# Mutations at the interface between a minibinder and a pentapeptide repeat protein

The starting design is a helical minibinder of 90 residues that lies across the surface loops of its target, a pentapeptide repeat-containing protein from Oscillatoriales.

Target sequence: MADTTHLAILKQGVSVWNHWRKQNPEIQPDFKSADLRSAMLRLSSLKGLNLSQADLRQADLKGADLWEANLKGADLTDADLRGANLWGADLSQTQTFGANFQGTILTGACLLDWRIDSQTNFNHVLCRFIYCQANQQERFPLDPEVSFAPGDFVRWVQTI

Starting design: MKYEDLTPEQIEEKKAQIRNFLEHPEAAEEYLSEDDEFDDGNPEDEEMFELFTALLQEVLGEDEVLDDLANGLGGEEMMRFFFAFRRLNQ

A binder loop carrying F38 and D40 meets the target's basic R42, K62 and R82. Helix 3 runs from target R82 past Q102 to H124 and L126, helix 4 reaches target W87 and R128, and helix 5 rests against target L43 and G63. All structures and effects on binding described here come from computed models of the complex, not from measurement. Each trial is compared with the template, the best design up to that point.

## Trial 1: F49→L

F49→L weakens the modelled interaction. In the template, this helix 3 phenylalanine lies against target R82 and Q102. The variant cannot be placed reliably, but leucine plausibly lacks the broad, flat face that suits the planar ends of arginine and glutamine.

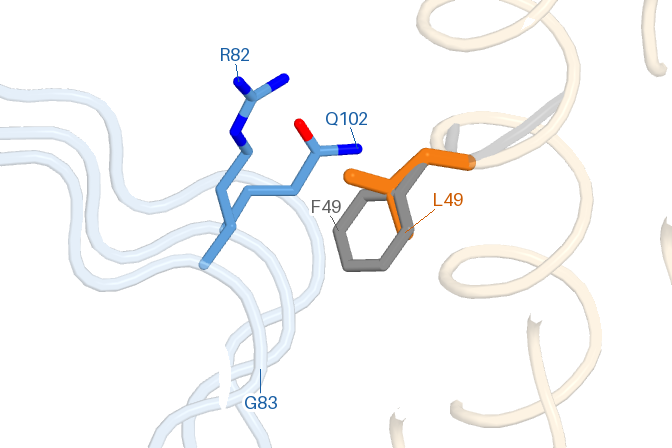
F49→L overlaid on the template's pose, with the old side chain gray, the new one orange, and target R82, G83 and Q102 blue. The close-ups each come from a single predicted structure, whose polar contacts are dashed; only those that persist from model to model count as bonds in the text.

## Trial 2: F49→D + D68→N

With F49→D + D68→N, the modelled interaction gets weaker. No dependable arrangement emerges, and the two effects cannot be separated. Binder D68, in helix 4, has no steady target partner, so suspicion falls on losing the ring at 49, even though aspartate could in principle pair with target R82.

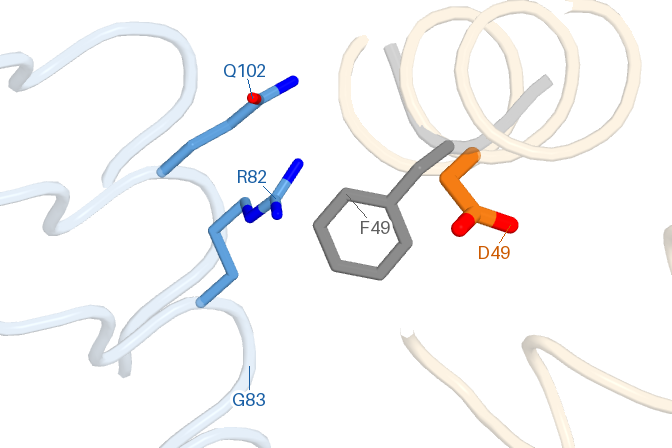
F49→D overlaid on the template's pose, beside target R82, G83 and Q102.

## Trial 3: T53→Q

T53→Q gives a weaker modelled interaction. The helix 3 threonine hydrogen-bonds to target Q102 and sits against G103 and H124. The variant's contacts are uncertain, though glutamine may be too long for so close an approach.

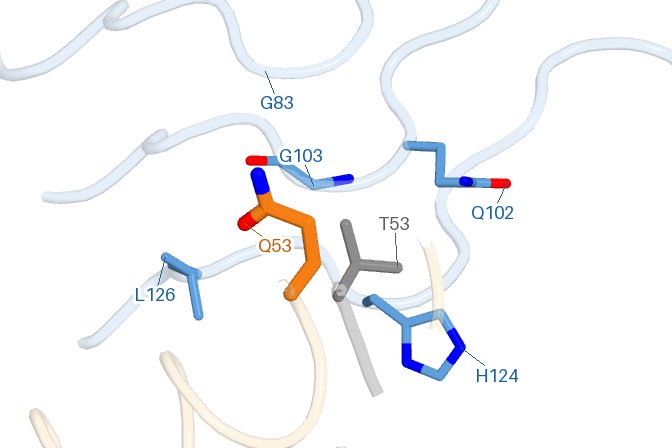
T53→Q among target G83, Q102, G103, H124 and L126.

## Trial 4: E46→L + N71→S

The modelled interaction weakens under E46→L + N71→S. Leucine cannot keep the salt bridge from binder E46 in helix 3 to target R82, and serine has less reach than binder N71, which leans on target W87 from helix 4. Either change could matter, and the variant's position is unresolved.

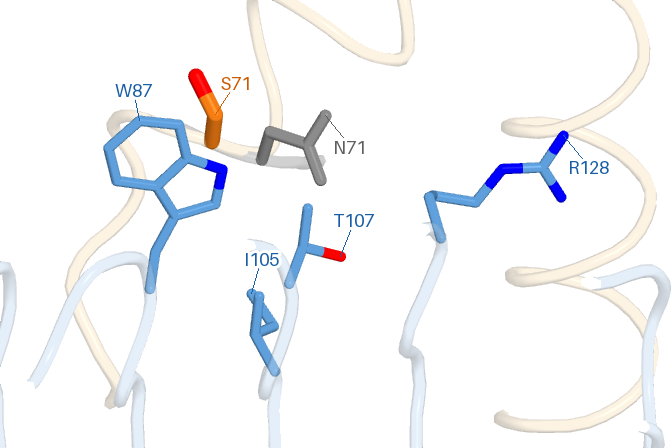
N71→S with target W87, I105, T107 and R128.

## Trial 5: E50→D

E50→D strengthens the modelled interaction and enters the template. Both acids hydrogen-bond from helix 3 to target Q102 and H124, so the contacts alone do not explain the gain. Aspartate, one methylene shorter, may give up less freedom in making the same bonds.

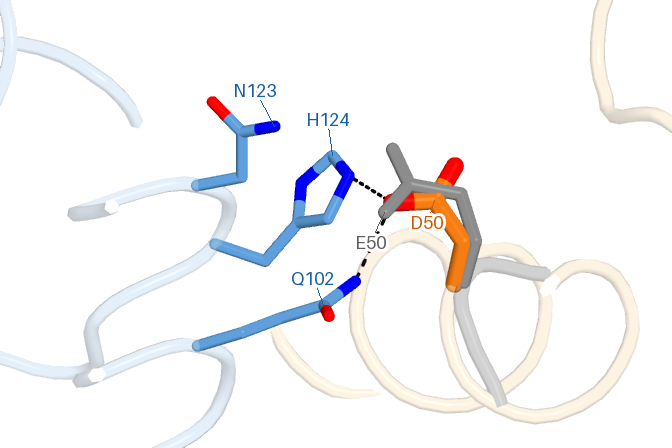
E50→D beside target Q102, N123 and H124.

## Trial 6: F38→Q

After F38→Q, the modelled interaction is weaker. The loop phenylalanine rests on target K62 and R82 while its backbone hydrogen-bonds to R42. Glutamine holds no steady contact, and a new one between binder E37 and target L43 does not compensate. The ring probably anchors the loop against the hydrocarbon stems of the basic side chains.

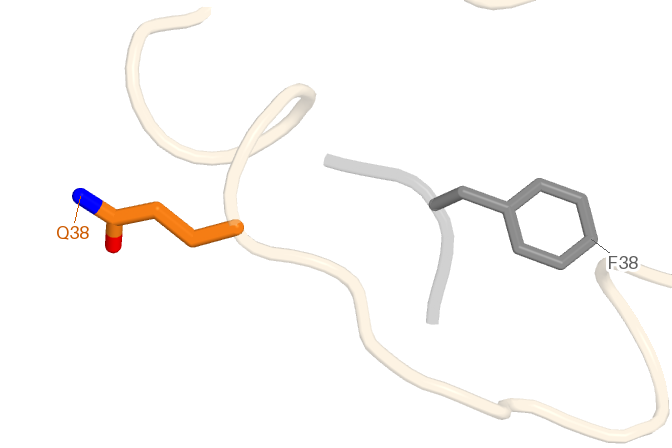
F38→Q with the old binder overlaid on the new pose and no target residue near enough to draw.

## Trial 7: M78→L

M78→L leaves the modelled interaction weaker. Methionine reaches from helix 5 to target I105, whereas leucine only grazes target G63 and G83. Both are hydrophobic, so the longer, unbranched shape appears to be what counts.

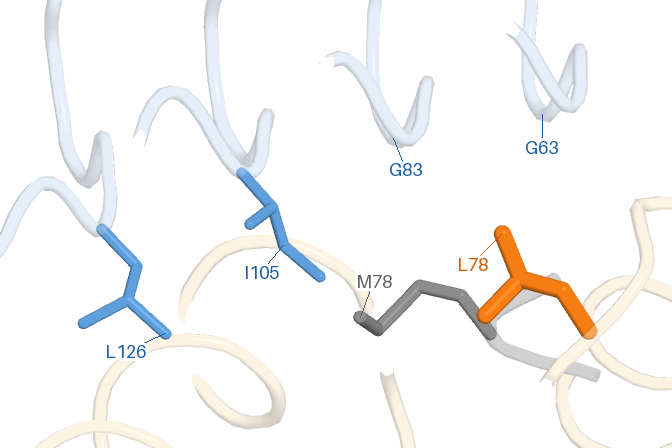
M78→L with target G63, G83, I105 and L126.

## Trial 8: T53→E + M78→N

The modelled interaction becomes far weaker with T53→E + M78→N. No trustworthy placement is found. Glutamate brings length and charge to threonine's site by target Q102, G103 and H124, while a short polar amide replaces the methionine against target I105. Both may contribute.

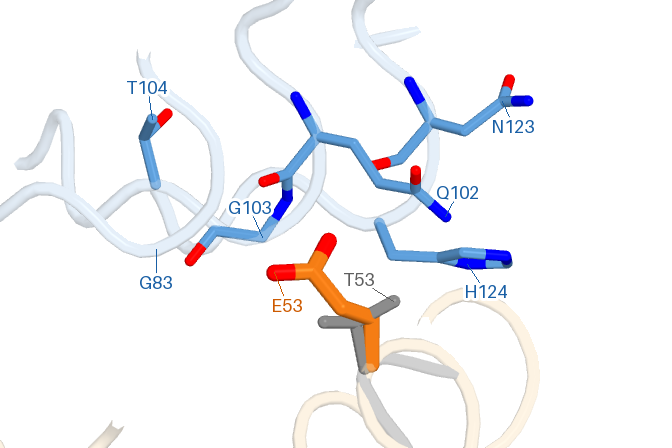
T53→E overlaid on the template's pose, near target Q102, G103, T104 and H124.

## Trial 9: D40→E + L51→Y + Q57→E + M78→I

Together, D40→E + L51→Y + Q57→E + M78→I greatly weaken the modelled interaction. In the template, binder D40 forms salt bridges with target R42 and K62, binder Q57 lies along target H124 and L126 and bonds to the V125 backbone, and binder M78 meets target I105. Binder L51 has no steady contact. Separate parts of the interface thus change at once, and with the variant's geometry uncertain, no single mutation can be blamed.

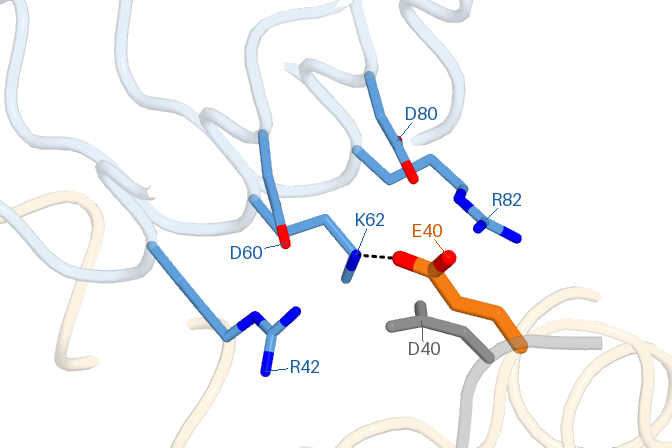
D40→E among target R42, D60, K62, D80 and R82.

## Trial 10: E23→L + F49→W

E23→L + F49→W makes the modelled interaction far stronger, and both mutations are carried forward. Tryptophan keeps phenylalanine's contacts with target R82 and Q102, extends over G83, and hydrogen-bonds to the Q102 backbone, as its indole NH allows. Binder Q57 also gains contact with target P150. Position 23, in helix 1, has no steady target contact before or after, so tryptophan is the likelier cause, although it is not tested alone.

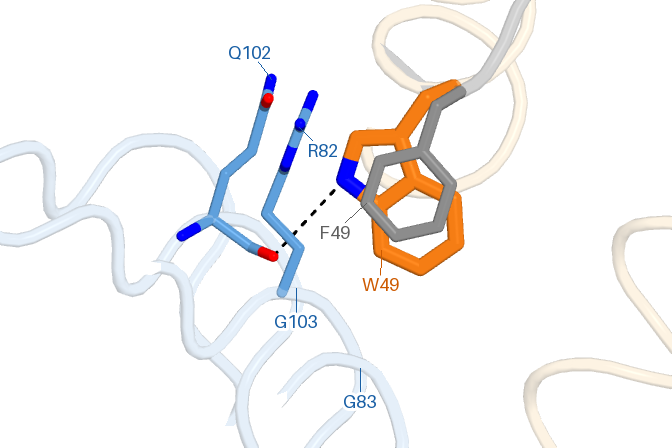
F49→W against target R82, G83, Q102 and G103.

## Trial 11: E37→Q

A much weaker modelled interaction follows E37→Q. In the current template, this loop glutamate forms a salt bridge with target R42, while the neutral amide finds no steady partner. The binder shifts, and its F38 leaves target K62 and R82 to lie against R42, losing its backbone hydrogen bond. A new salt bridge from binder D50 to target R82 does not make up for this. The charge at 37 seems to help position the loop.

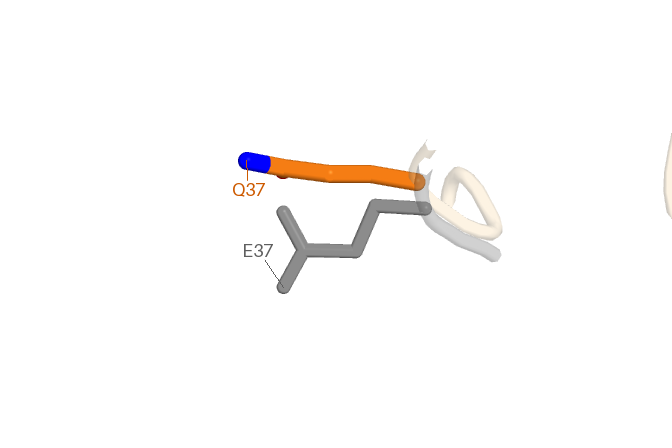
E37→Q with the old binder overlaid on the new pose and no target residue within drawing range.

## Trial 12: G74→Y

G74→Y sharply weakens the modelled interaction. The loop glycine only brushes target D65, whereas tyrosine presses against D65, A84, N85 and I105. The binder moves, however: its E37 and F38 lose their bonds to target R42, and F38 leaves target R82. The added bulk apparently gains local contact at the expense of the wider fit.

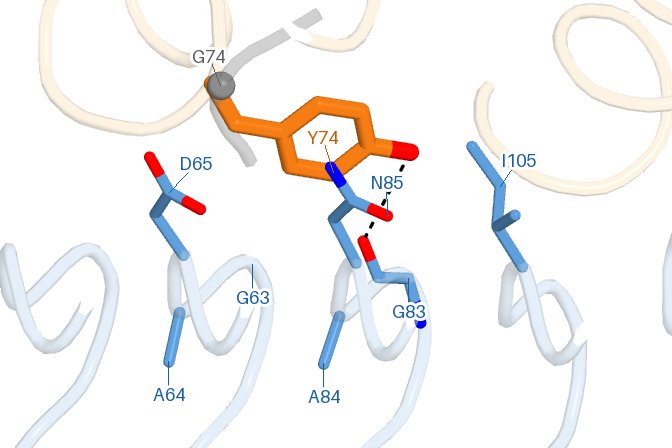
G74→Y with target residues including D65, A84, N85 and I105.

## Trial 13: F38→W + L56→I + D67→Q + A70→L

The modelled interaction is essentially unchanged by F38→W + L56→I + D67→Q + A70→L, and the template stays. Binder W38 still covers target K62 and R82, though the bonds from binder positions 37 and 38 to target R42 disappear. In helix 3, I56 retains target L126. In helix 4, Q67 touches target R128 without a salt bridge, and L70 meets target I105 more fully than alanine does. Gains and losses may cancel.

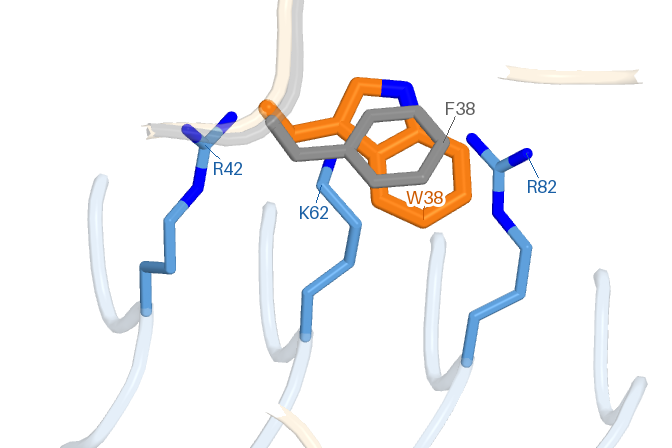
F38→W beside target R42, K62 and R82.

## Trial 14: W49→F + Q57→E

W49→F + Q57→E weakens the modelled interaction. Restoring phenylalanine gives up target G83 and the bond to the Q102 backbone. Binder E57 stays against target H124, L126 and P150, but trades the V125 backbone bond for bonds to H124 and the G151 backbone. The result fits a preference for tryptophan at 49, while leaving glutamate's own effect unknown.

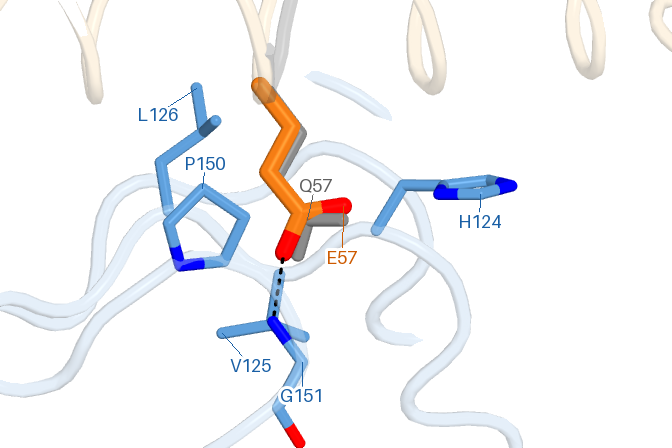
Q57→E among target H124, V125, L126, P150 and G151.

## Trial 15: L60→A

With L60→A the modelled interaction grows stronger, and the variant becomes the template. Alanine in helix 3 scarcely reaches target L126, where leucine rested, but the contacts of helix 4 rearrange. Binder D68 gains a salt bridge to target R128, and binder N71 leaves target N85 and W87 to hydrogen-bond with T107 and lie against R128. The smaller side chain may let the neighboring helix settle more favorably.

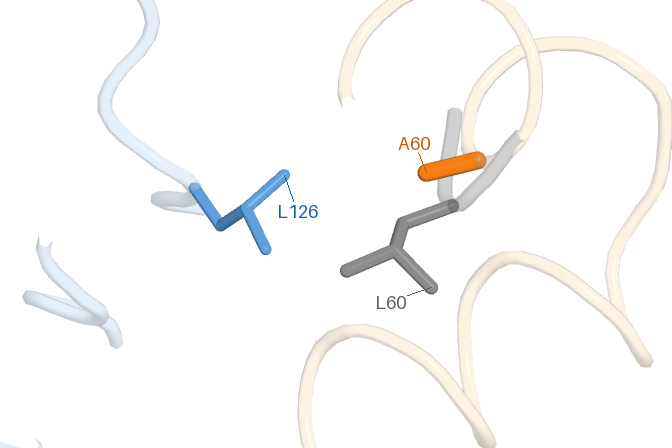
L60→A next to target L126.

## Trial 16: A54→N + D67→S + G74→S + M79→F

A54→N + D67→S + G74→S + M79→F yields a stronger modelled interaction, and all four join the template. In helix 5, M79 touches target L43 and G63, whereas F79 lies against K62, G63 and R82, bringing another ring to the basic patch. Binder N54 stays on target H124 without alanine's backbone hydrogen bond, and binder D50 gains a bond to that histidine. Binder S67 swaps a salt bridge to target R128 for a hydrogen bond, and binder S74, like glycine, only skims target N85. The new ring is a plausible contributor, but its share is not isolated.

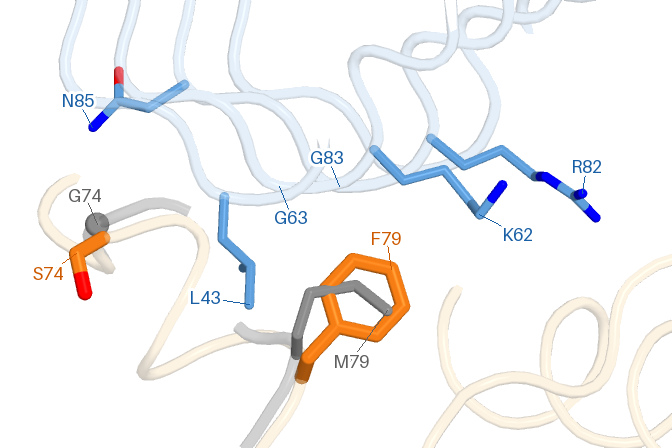
M79→F and G74→S with target L43, K62, G63, R82, G83 and N85.

## Trial 17: E46→D

E46→D makes no appreciable difference to the modelled interaction and is not kept. Either acid forms the salt bridge to target R82, suggesting that the flexible arginine accommodates both lengths.

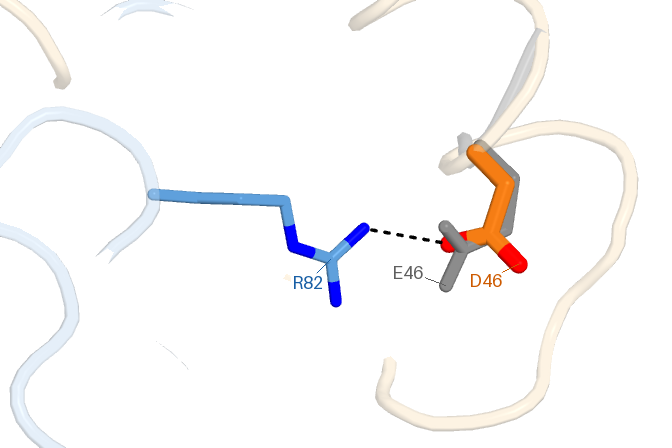
E46→D beside target R82.

## Trial 18: D40→K + A70→S + E76→F + F79→I

Under D40→K + A70→S + E76→F + F79→I, the modelled interaction is far weaker. The variant has no well-defined position, so any explanation rests on the template. Lysine puts a positive charge where aspartate pairs with target R42 and K62, and isoleucine removes the ring against target K62, G63 and R82. Binder A70 and E76 make only glancing contact, though their replacements could also matter.

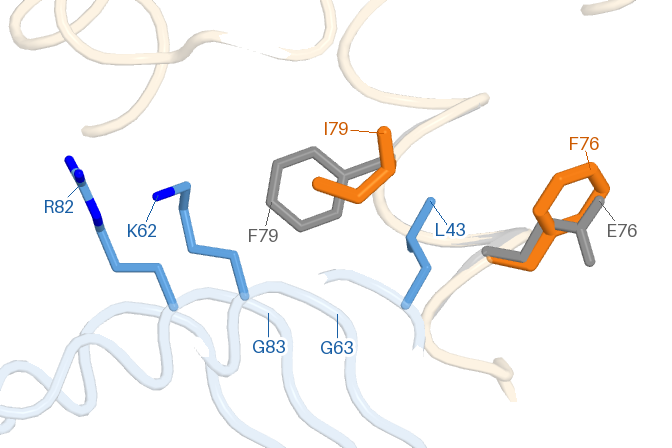
F79→I and E76→F overlaid on the template's pose, near target L43, K62, G63, R82 and G83.

## The final design and the target's preferences

The best design is that of trial 16, which carries E23→L + F49→W + E50→D + A54→N + L60→A + D67→S + G74→S + M79→F. Its modelled interaction is far stronger than the starting design's, and its interface is predicted with confidence.

Final design: MKYEDLTPEQIEEKKAQIRNFLLHPEAAEEYLSEDDEFDDGNPEDEEMWDLFTNLLQEVAGEDEVLSDLANGLSGEEMFRFFFAFRRLNQ

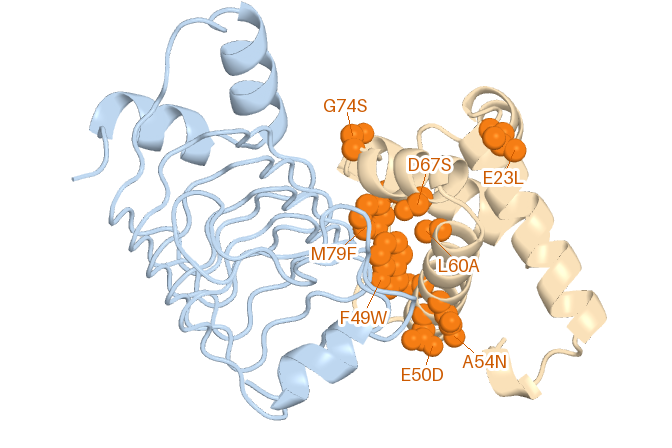
The final complex, with the target pale blue, the binder pale orange, and side chains that differ from the start as orange spheres.

The predictions favor a binder that meets the target's R42, K62 and R82 with both rings and acids. The rings are tryptophan at 49, phenylalanine or perhaps tryptophan at 38 and, less certainly, phenylalanine at 79. The acids sit at 37, 40 and 46, with either length accepted at 46.

Along target Q102, H124 and L126, the models prefer a short acid at binder position 50, compact threonine at 53 and small alanine at 60, alongside the retained aliphatic residue at 56 and glutamine at 57. Methionine at 78 reaches target I105, and polar or acidic residues at binder positions 67, 68 and 71 engage target R128 and T107.

The predictions disfavor removing the rings at 38 or 49, neutralizing 37, lengthening 53, branching 78 or placing a bulky residue at 74. A positive charge at 40 also looks unfavorable, although it is tested only in combination.